An arginine projects from a helix of the RNA-binding protein KhpA, and in the starting model it met two acidic side chains of an antibody Fv. All structures and binding effects described here were computed rather than measured.

KhpA target: MKDLLDYIVKSLASKPDAVQITEETEGDTVNLSLSVAPEDMGMVIGKSGQTIRSIRKLLIARAMAENSNLRVNLNLVEVK

Starting Fv: VH: EVQLVQSGAEVKKPGASVKVSCKASGYTFTSFAMHWVRQAPGQGLEWIGGINPGDGDTIYRRKFQGRVTMTADTSTSTVYMELSSLRSEDTAVYYCARGFLFFFPYWGQGTLVTVSS VL: DVQVTQSPSSLSASVGDRVTITCRSSQSISNLPGDDPLSWYLHKPGKAPQLLIYEADSRESGVPDRFSGSGSGTDFTLTISSLQPEDFATYYCMQEYKHLYTFGQGTKVEIK

A model of the two together, with the target as the first chain:
Amino acid sequence: MKDLLDYIVKSLASKPDAVQITEETEGDTVNLSLSVAPEDMGMVIGKSGQTIRSIRKLLIARAMAENSNLRVNLNLVEVK
Amino acid sequence: EVQLVQSGAEVKKPGASVKVSCKASGYTFTSFAMHWVRQAPGQGLEWIGGINPGDGDTIYRRKFQGRVTMTADTSTSTVYMELSSLRSEDTAVYYCARGFLFFFPYWGQGTLVTVSS
Amino acid sequence: DVQVTQSPSSLSASVGDRVTITCRSSQSISNLPGDDPLSWYLHKPGKAPQLLIYEADSRESGVPDRFSGSGSGTDFTLTISSLQPEDFATYYCMQEYKHLYTFGQGTKVEIK
Repeated sequence: MKDLLDYIVKSLASKPDAVQITEETEGDTVNLSLSVAPEDMGMVIGKSGQTIRSIRKLLIARAMAENSNLRVNLNLVEVK
Repeated sequence: EVQLVQSGAEVKKPGASVKVSCKASGYTFTSFAMHWVRQAPGQGLEWIGGINPGDGDTIYRRKFQGRVTMTADTSTSTVYMELSSLRSEDTAVYYCARGFLFFFPYWGQGTLVTVSS
Repeated sequence: DVQVTQSPSSLSASVGDRVTITCRSSQSISNLPGDDPLSWYLHKPGKAPQLLIYEADSRESGVPDRFSGSGSGTDFTLTISSLQPEDFATYYCMQEYKHLYTFGQGTKVEIK
């Protein structure tokens, strides 16, 4: 899950080297924490959250394609 | 720290317009939507609409469509909400709230708008 | 538009009580697991609303752990495990659906 998220975000970010992702699995839940450079926050969120919601959909679709029963949580960390 | 500072209280007559400001600081102004929420006396919270300061794109609750205009000034990091054709039922405290995804973690102090004859 | 109904509209409780407030949406706001754009707010007169719970079940920073959220789809719950004096307030859920935001009508929690 982390590798897919990393690829997507670094492909869109103006500062890919500032992208940090942590992945933690608890039972059937994968918790992904994402931080980006402050100037990339608007890009990652998108208008009315459209971009971040689409990223979550892709992560969930990948889990389903791998026949996993994992729940995917994507947490965006605000860097001020 | 994130801060939202709103303009002061207003007293208006029916039929007039009011323009409330919300000055933002402590974050990248164009990265997050700004929302307006009101509470009339004895009533609950009511979302009015929101603006994306990056491109000025707006979405309004249908009830307010045609009476509300939201604008953003990136040079001053300030969002404005103008409500026209005021009625007594528009008497309320008006809040700006900065979005984070689909949630409102930061709020202005509120602006009382009173509409009376 | 989506209708959001809180239950109860008001309740009386004592310090130490467990309080449960529900929020029901007229349409499902989640199409995928973990995509629940539902949040809970505390509001006291003369103060700005305060975010308590986001994404249905995630506690905002600085919010005491006696507050918890649960639910998905159309039915959501805010629980206060042991009511404190500072918790007497009005509570609102808010949902996002197709770029529109809707608050529930509120639940007033009063001292018994």

Numbering runs sequentially along each chain, and residues without a heavy-chain or light-chain label are the target's. The arginine, Arg53, lay just beyond a loop carrying Lys47 and Ser48, while Met41, Ile45 and Leu76 offered a hydrophobic patch. Each variant was made from the parent sequence, meaning the best design at that point.

Light-chain leucine 32, which lay against Lys57 and Ile60, was changed to tyrosine. Predicted binding resembled that of the parent sequence, which was retained. The ring kept only Ile60, while light-chain Asn31 reached Arg53, perhaps an even trade.

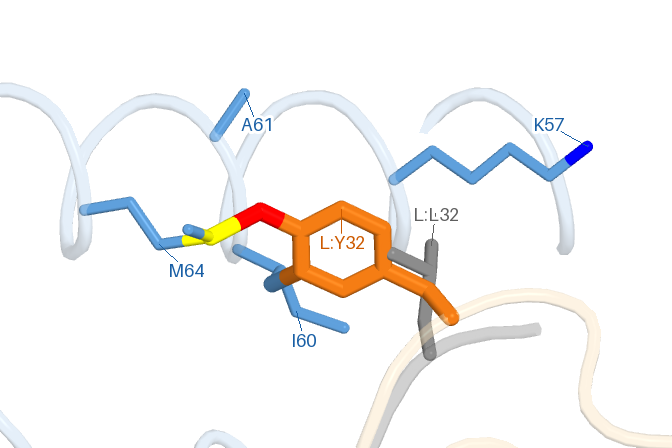
Light-chain leucine 32 (gray) to tyrosine (orange), with target Lys57, Ile60, Ala61 and Met64 in blue. Dashes in these pictures mark polar contacts in a single prediction; the text follows the consensus of the predictions, so the two can differ.

Heavy-chain tyrosine 106 to aspartate was paired with light-chain aspartate 35 to leucine, replacing a hydrogen-bond partner of Lys80 and a salt-bridge partner of Arg53, respectively. The variant was expected to bind far less tightly. It could not be placed reliably; removing a charge beside Arg53 may have hurt, but neither change was tested alone.

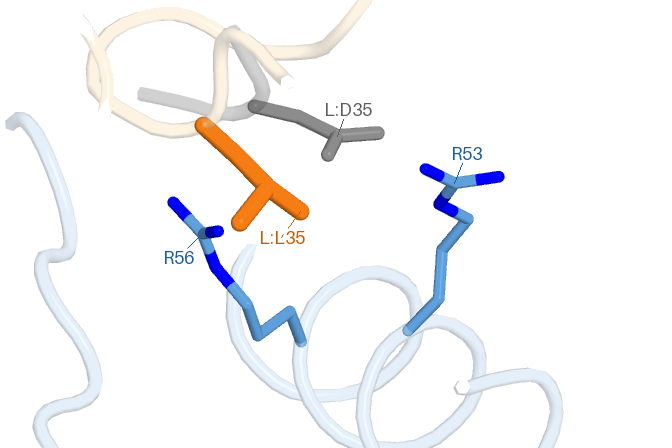
Light-chain aspartate 35 to leucine, overlaid on the parent pose near Arg53 and Arg56.

Heavy-chain aspartate 57, which just grazed Lys47, became tryptophan. Bearing this change, the Fv bound much less strongly in the prediction. No trustworthy pose emerged, though a bulky neutral ring plausibly suited the lysine's surroundings less than a carboxylate did.

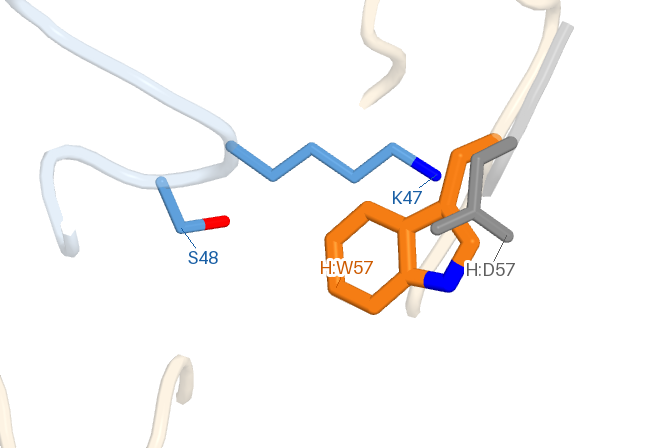
Heavy-chain aspartate 57 to tryptophan, beside Lys47 and Ser48.

Heavy-chain tyrosine 106 to histidine altered the hydrogen-bond partner of Lys80 on its own. This lowered predicted affinity. The binding geometry was uncertain, but histidine, like aspartate, may have lacked the reach of the tyrosine hydroxyl.

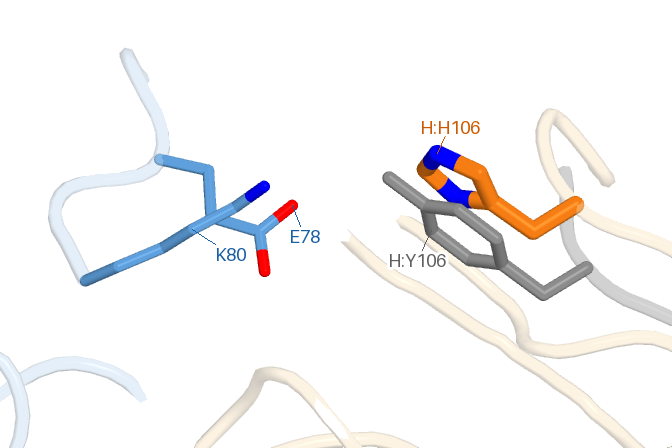
Heavy-chain tyrosine 106 to histidine, with Glu78 and Lys80.

Heavy-chain phenylalanine 32 to tyrosine came with heavy-chain phenylalanine 100 to leucine. Both rings had touched Met41 and Glu78, the former also Ile45 and the latter Leu76. The variant was modelled as a weaker binder, without a dependable pose. Either an added hydroxyl or a lost ring could have disturbed the hydrophobic packing.

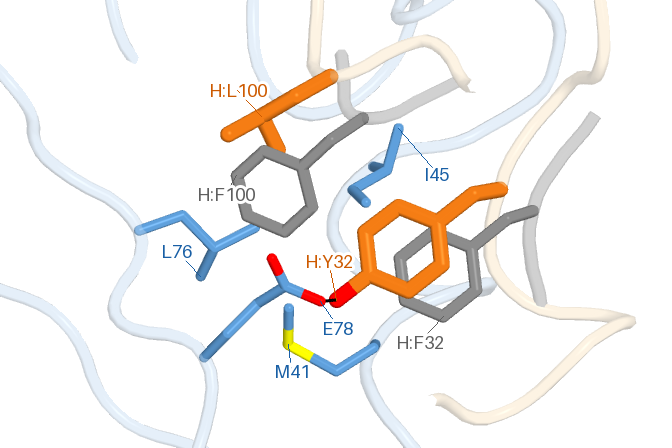
Heavy-chain phenylalanine 32 to tyrosine and phenylalanine 100 to leucine, with Met41, Ile45, Leu76 and Glu78.

Heavy-chain asparagine 52 to tyrosine and light-chain proline 37 to serine replaced residues that only brushed Lys47 and Arg53, respectively. With both made, the Fv was predicted to grip KhpA more tightly, and it became the parent sequence. The tyrosine lay along Lys47, the serine hydrogen-bonded to Arg53, and light-chain His99 gained a hydrogen bond to the Ser48 backbone. Either change could have supplied the benefit.

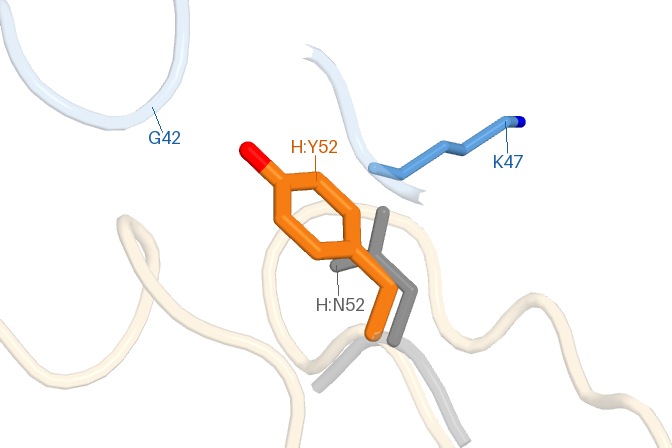
Heavy-chain asparagine 52 to tyrosine, near Gly42 and Lys47.

Heavy-chain phenylalanine 102, resting on Gly49 and Arg53, was changed to asparagine. Computed binding far surpassed that of the parent sequence, and the change was carried forward. The asparagine settled against Ser48, heavy-chain Leu101 reached Gly49, and heavy-chain Ser31 and Tyr52 hydrogen-bonded to the backbones of target Pro38 and Ser48, respectively. Some contacts went, including a salt bridge from light-chain Asp35 to Arg56. The smaller, polar side chain probably let the Fv seat better around the target loop.

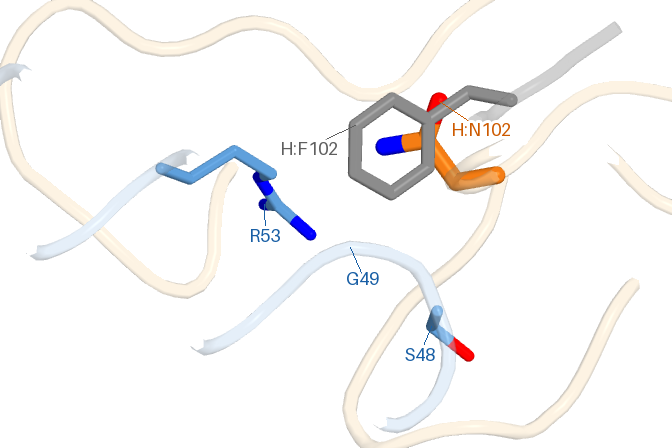
Heavy-chain phenylalanine 102 to asparagine, with Ser48, Gly49 and Arg53.

Heavy-chain phenylalanine 100, then spanning Met41, Ile45, Leu76 and Glu78, was changed to valine. The variant was expected to bind far less tightly. Its placement was unresolved, but valine, although hydrophobic, was presumably too short to cover the patch.

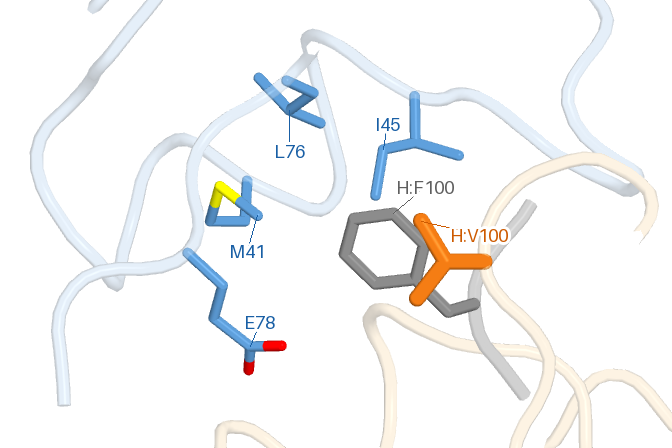
Heavy-chain phenylalanine 100 to valine, with Met41, Ile45, Leu76 and Glu78.

Light-chain aspartate 35 to glutamate and light-chain glutamate 96 to histidine altered both salt-bridge partners of Arg53, the latter also a neighbour of Ser48. So changed, the Fv bound less strongly in the model. The histidine stayed against Ser48, but the new glutamate merely skimmed Arg53 and Arg56, and heavy-chain Leu101 and Asn102 lost packing. Leaving Arg53 without either bridge was the likely cost.

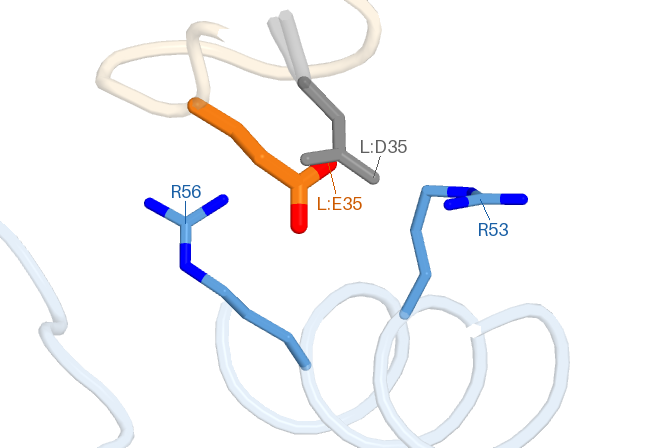
Light-chain aspartate 35 to glutamate, near Arg53 and Arg56.

Heavy-chain phenylalanine 100 to asparagine put an amide where the ring had covered the hydrophobic patch and Glu78. Against the parent sequence, predicted affinity fell sharply. The asparagine found no lasting contact, and heavy-chain Val2 left Lys80. Together with the valine result, this suggested a need for both size and hydrophobicity.

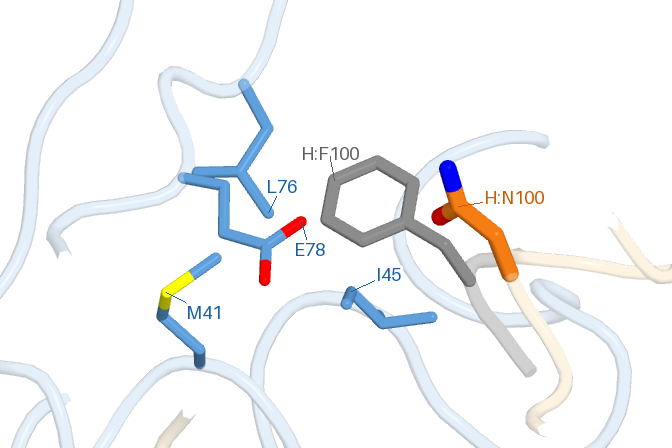
Heavy-chain phenylalanine 100 to asparagine, with Met41, Ile45, Leu76 and Glu78.

Light-chain asparagine 31, which had no persistent target contact, became threonine. The variant was computed to be about equally effective and was not adopted. Threonine engaged nothing either, which probably explained the indifference.

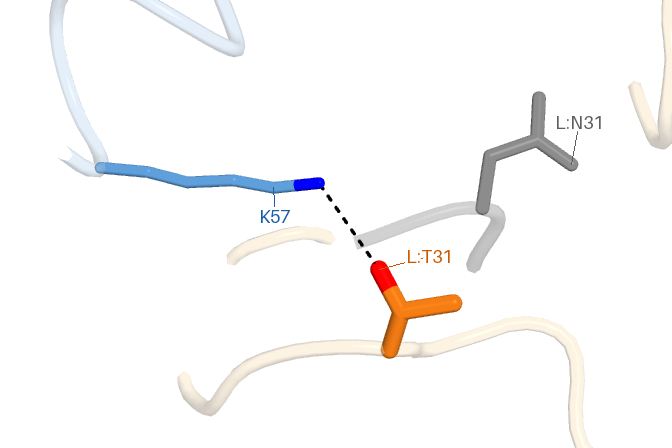
Light-chain asparagine 31 to threonine near Lys57, with the parent overlaid on the new pose.

Heavy-chain aspartate 55 to lysine accompanied light-chain histidine 99 to aspartate. The original aspartate had scarcely reached Lys47, while the histidine lay against it and hydrogen-bonded to Ser48 and Gln50. The predicted grip was about as tight as before, so the parent sequence stood. The new lysine had no stable partner and the new aspartate kept only the Ser48 bond, suggesting that the lost contacts mattered little or that the changes offset each other.

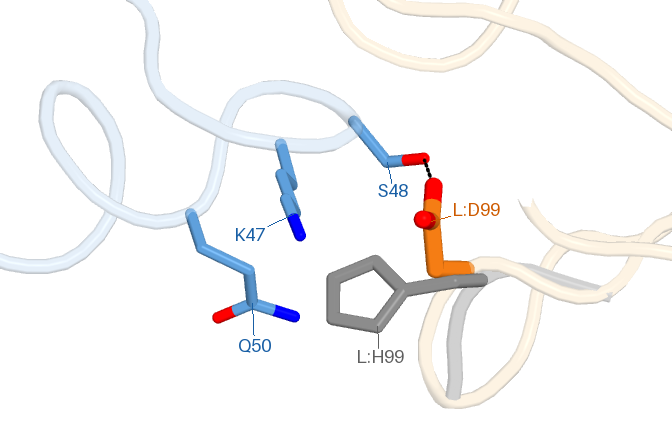
Light-chain histidine 99 to aspartate, with Lys47, Ser48 and Gln50.

Heavy-chain tyrosine 27 to lysine, at the fringe of Glu78, was combined with light-chain aspartate 35 to glutamate, at the Arg53 salt bridge. Modelled binding trailed far behind that of the parent sequence. The lysine made no regular contact, and the glutamate bridged to Arg56 while only leaning on Arg53. Light-chain Ser37 also lost Arg53, and heavy-chain Phe100 lost Met41. The longer acid had twice failed to pair with Arg53, hinting that length mattered, though it was never tested alone.

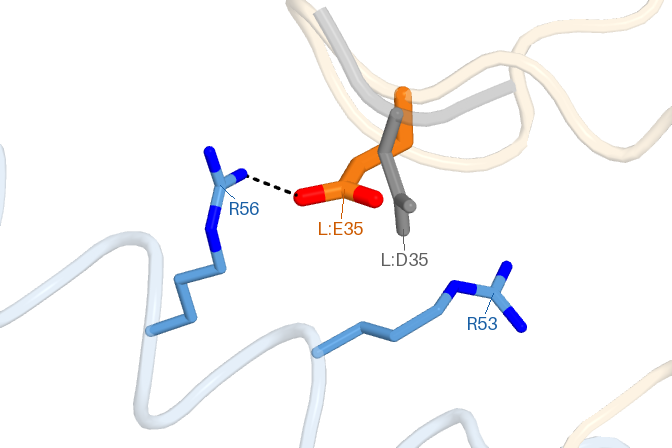
Light-chain aspartate 35 to glutamate, shown with Arg53 and Arg56.

Light-chain leucine 32 to tyrosine was tried again, in a parent sequence whose leucine no longer touched the target consistently. This variant was expected to bind more tightly and was kept. The ring lay against Arg53 and Lys57, and the residue hydrogen-bonded to Arg56 and the Arg53 backbone. The same change had been neutral earlier, so the intervening changes had probably repositioned the loop enough for tyrosine to use both its ring and its hydroxyl.

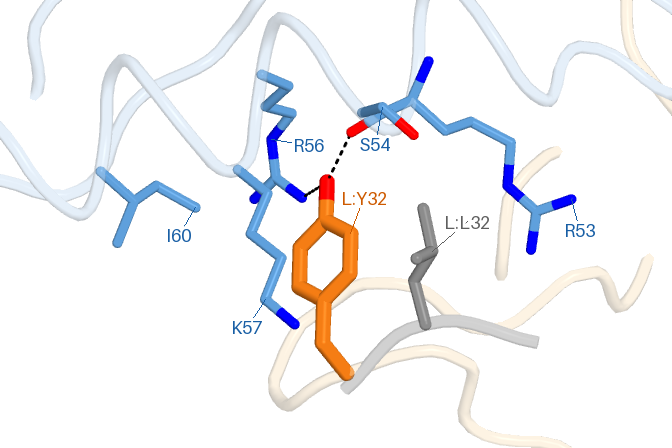
Light-chain leucine 32 to tyrosine, with Arg53, Arg56, Lys57 and Ile60.

Heavy-chain aspartate 55, by now salt-bridged to Lys47, became isoleucine. The Fv bound with essentially unchanged predicted strength, and the aspartate stayed. Isoleucine hardly reached Lys47, so the bridge seemed dispensable, perhaps because heavy-chain Tyr52 and Asp57 also attended that lysine.

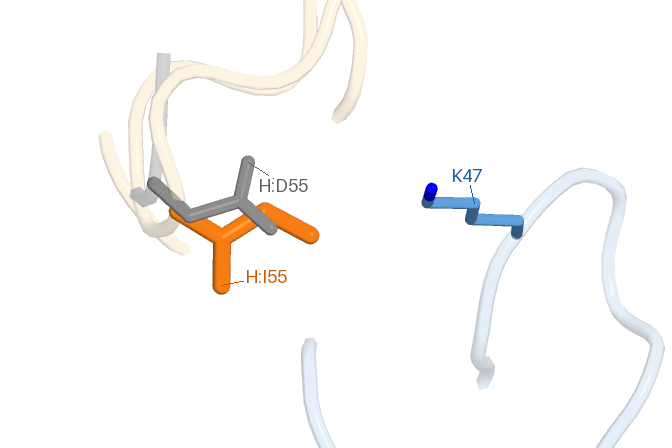
Heavy-chain aspartate 55 to isoleucine, beside Lys47.

Heavy-chain tyrosine 52, lying along Lys47 and bonded to the Ser48 backbone, was changed to lysine. This greatly lowered computed affinity. The new side chain held no contact, the pose shifted, and heavy-chain Asp55 and Asp57 both let go of target Lys47. Losing the ring and bringing like charges together probably both contributed.

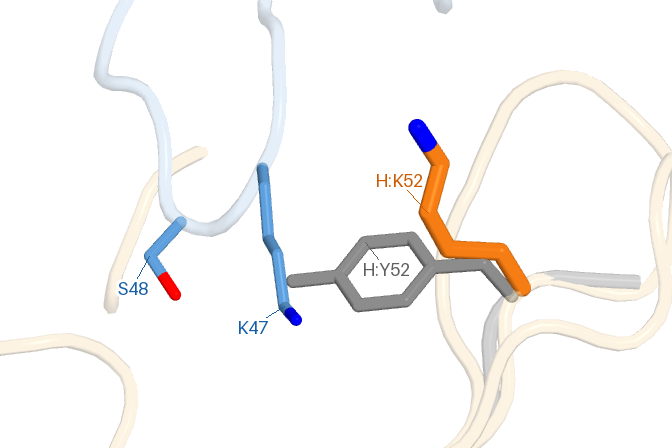
Heavy-chain tyrosine 52 to lysine, with Lys47 and Ser48.

Light-chain glutamate 96, which touched Ser48 and bridged to Arg53, became threonine. The variant was predicted to be a much weaker binder. Threonine only grazed Ser48, the bridge vanished, and light-chain Tyr32 lost its packing against Arg53. Made alone, this change argued that the arginine needed a carboxylate within reach here.

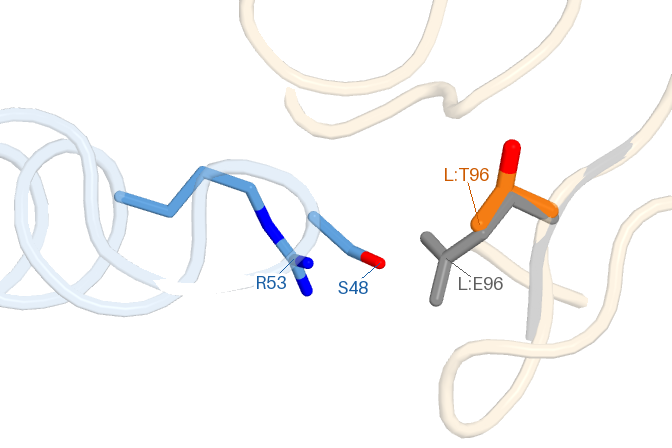
Light-chain glutamate 96 to threonine, with Ser48 and Arg53.

Heavy-chain serine 31, hydrogen-bonded to the Pro38 backbone, was changed to tyrosine. The Fv was then expected to grip far more loosely. The ring found Met41 and Gly42, but the pose moved, separating heavy-chain Phe32 from Glu78, heavy-chain Phe100 from Met41 and heavy-chain Tyr52 from the Ser48 backbone. Contacts gained elsewhere apparently did not repay the disruption.

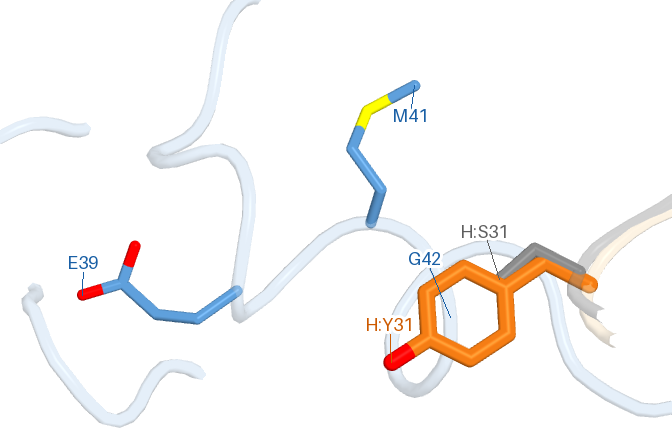
Heavy-chain serine 31 to tyrosine near Glu39, Met41 and Gly42, with the parent overlaid on the new pose.

The best design carried heavy-chain asparagine 52 to tyrosine and phenylalanine 102 to asparagine, with light-chain leucine 32 to tyrosine and proline 37 to serine. Its interface was confidently modelled, and its predicted binding far exceeded that of the start.

Final Fv: VH: EVQLVQSGAEVKKPGASVKVSCKASGYTFTSFAMHWVRQAPGQGLEWIGGIYPGDGDTIYRRKFQGRVTMTADTSTSTVYMELSSLRSEDTAVYYCARGFLNFFPYWGQGTLVTVSS VL: DVQVTQSPSSLSASVGDRVTITCRSSQSISNYPGDDSLSWYLHKPGKAPQLLIYEADSRESGVPDRFSGSGSGTDFTLTISSLQPEDFATYYCMQEYKHLYTFGQGTKVEIK

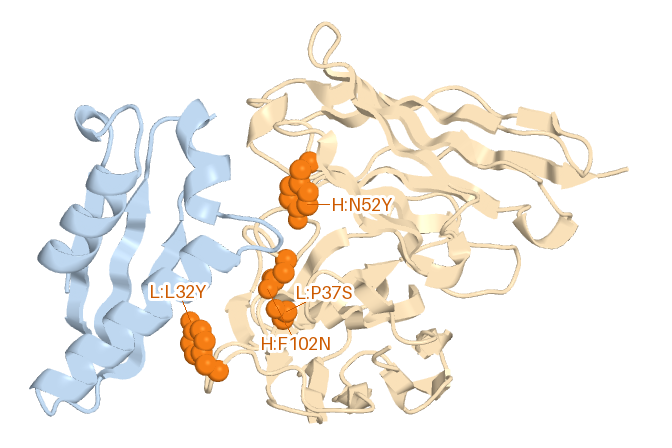
The final complex, with KhpA pale blue, the Fv pale orange and side chains differing from the start as orange spheres.

The predictions favored surrounding Arg53 with acids of the appropriate reach, light-chain Asp35 and Glu96, supported by light-chain Ser37 and, in that setting, light-chain Tyr32. Along the loop from Lys47 to Gly49, they preferred tyrosine at heavy-chain 52, aspartate at heavy-chain 57 and a small polar residue at heavy-chain 102. Over the hydrophobic patch they called for a large nonpolar ring at heavy-chain 100, accompanied by heavy-chain Phe32. Light-chain 31 and heavy-chain 55 tolerated the changes tried. The models disfavored stripping acids from around Arg53, placing lysine at heavy-chain 52, shortening heavy-chain Phe100 or Tyr106, and crowding heavy-chain positions 31, 57 or 102 with aromatic rings.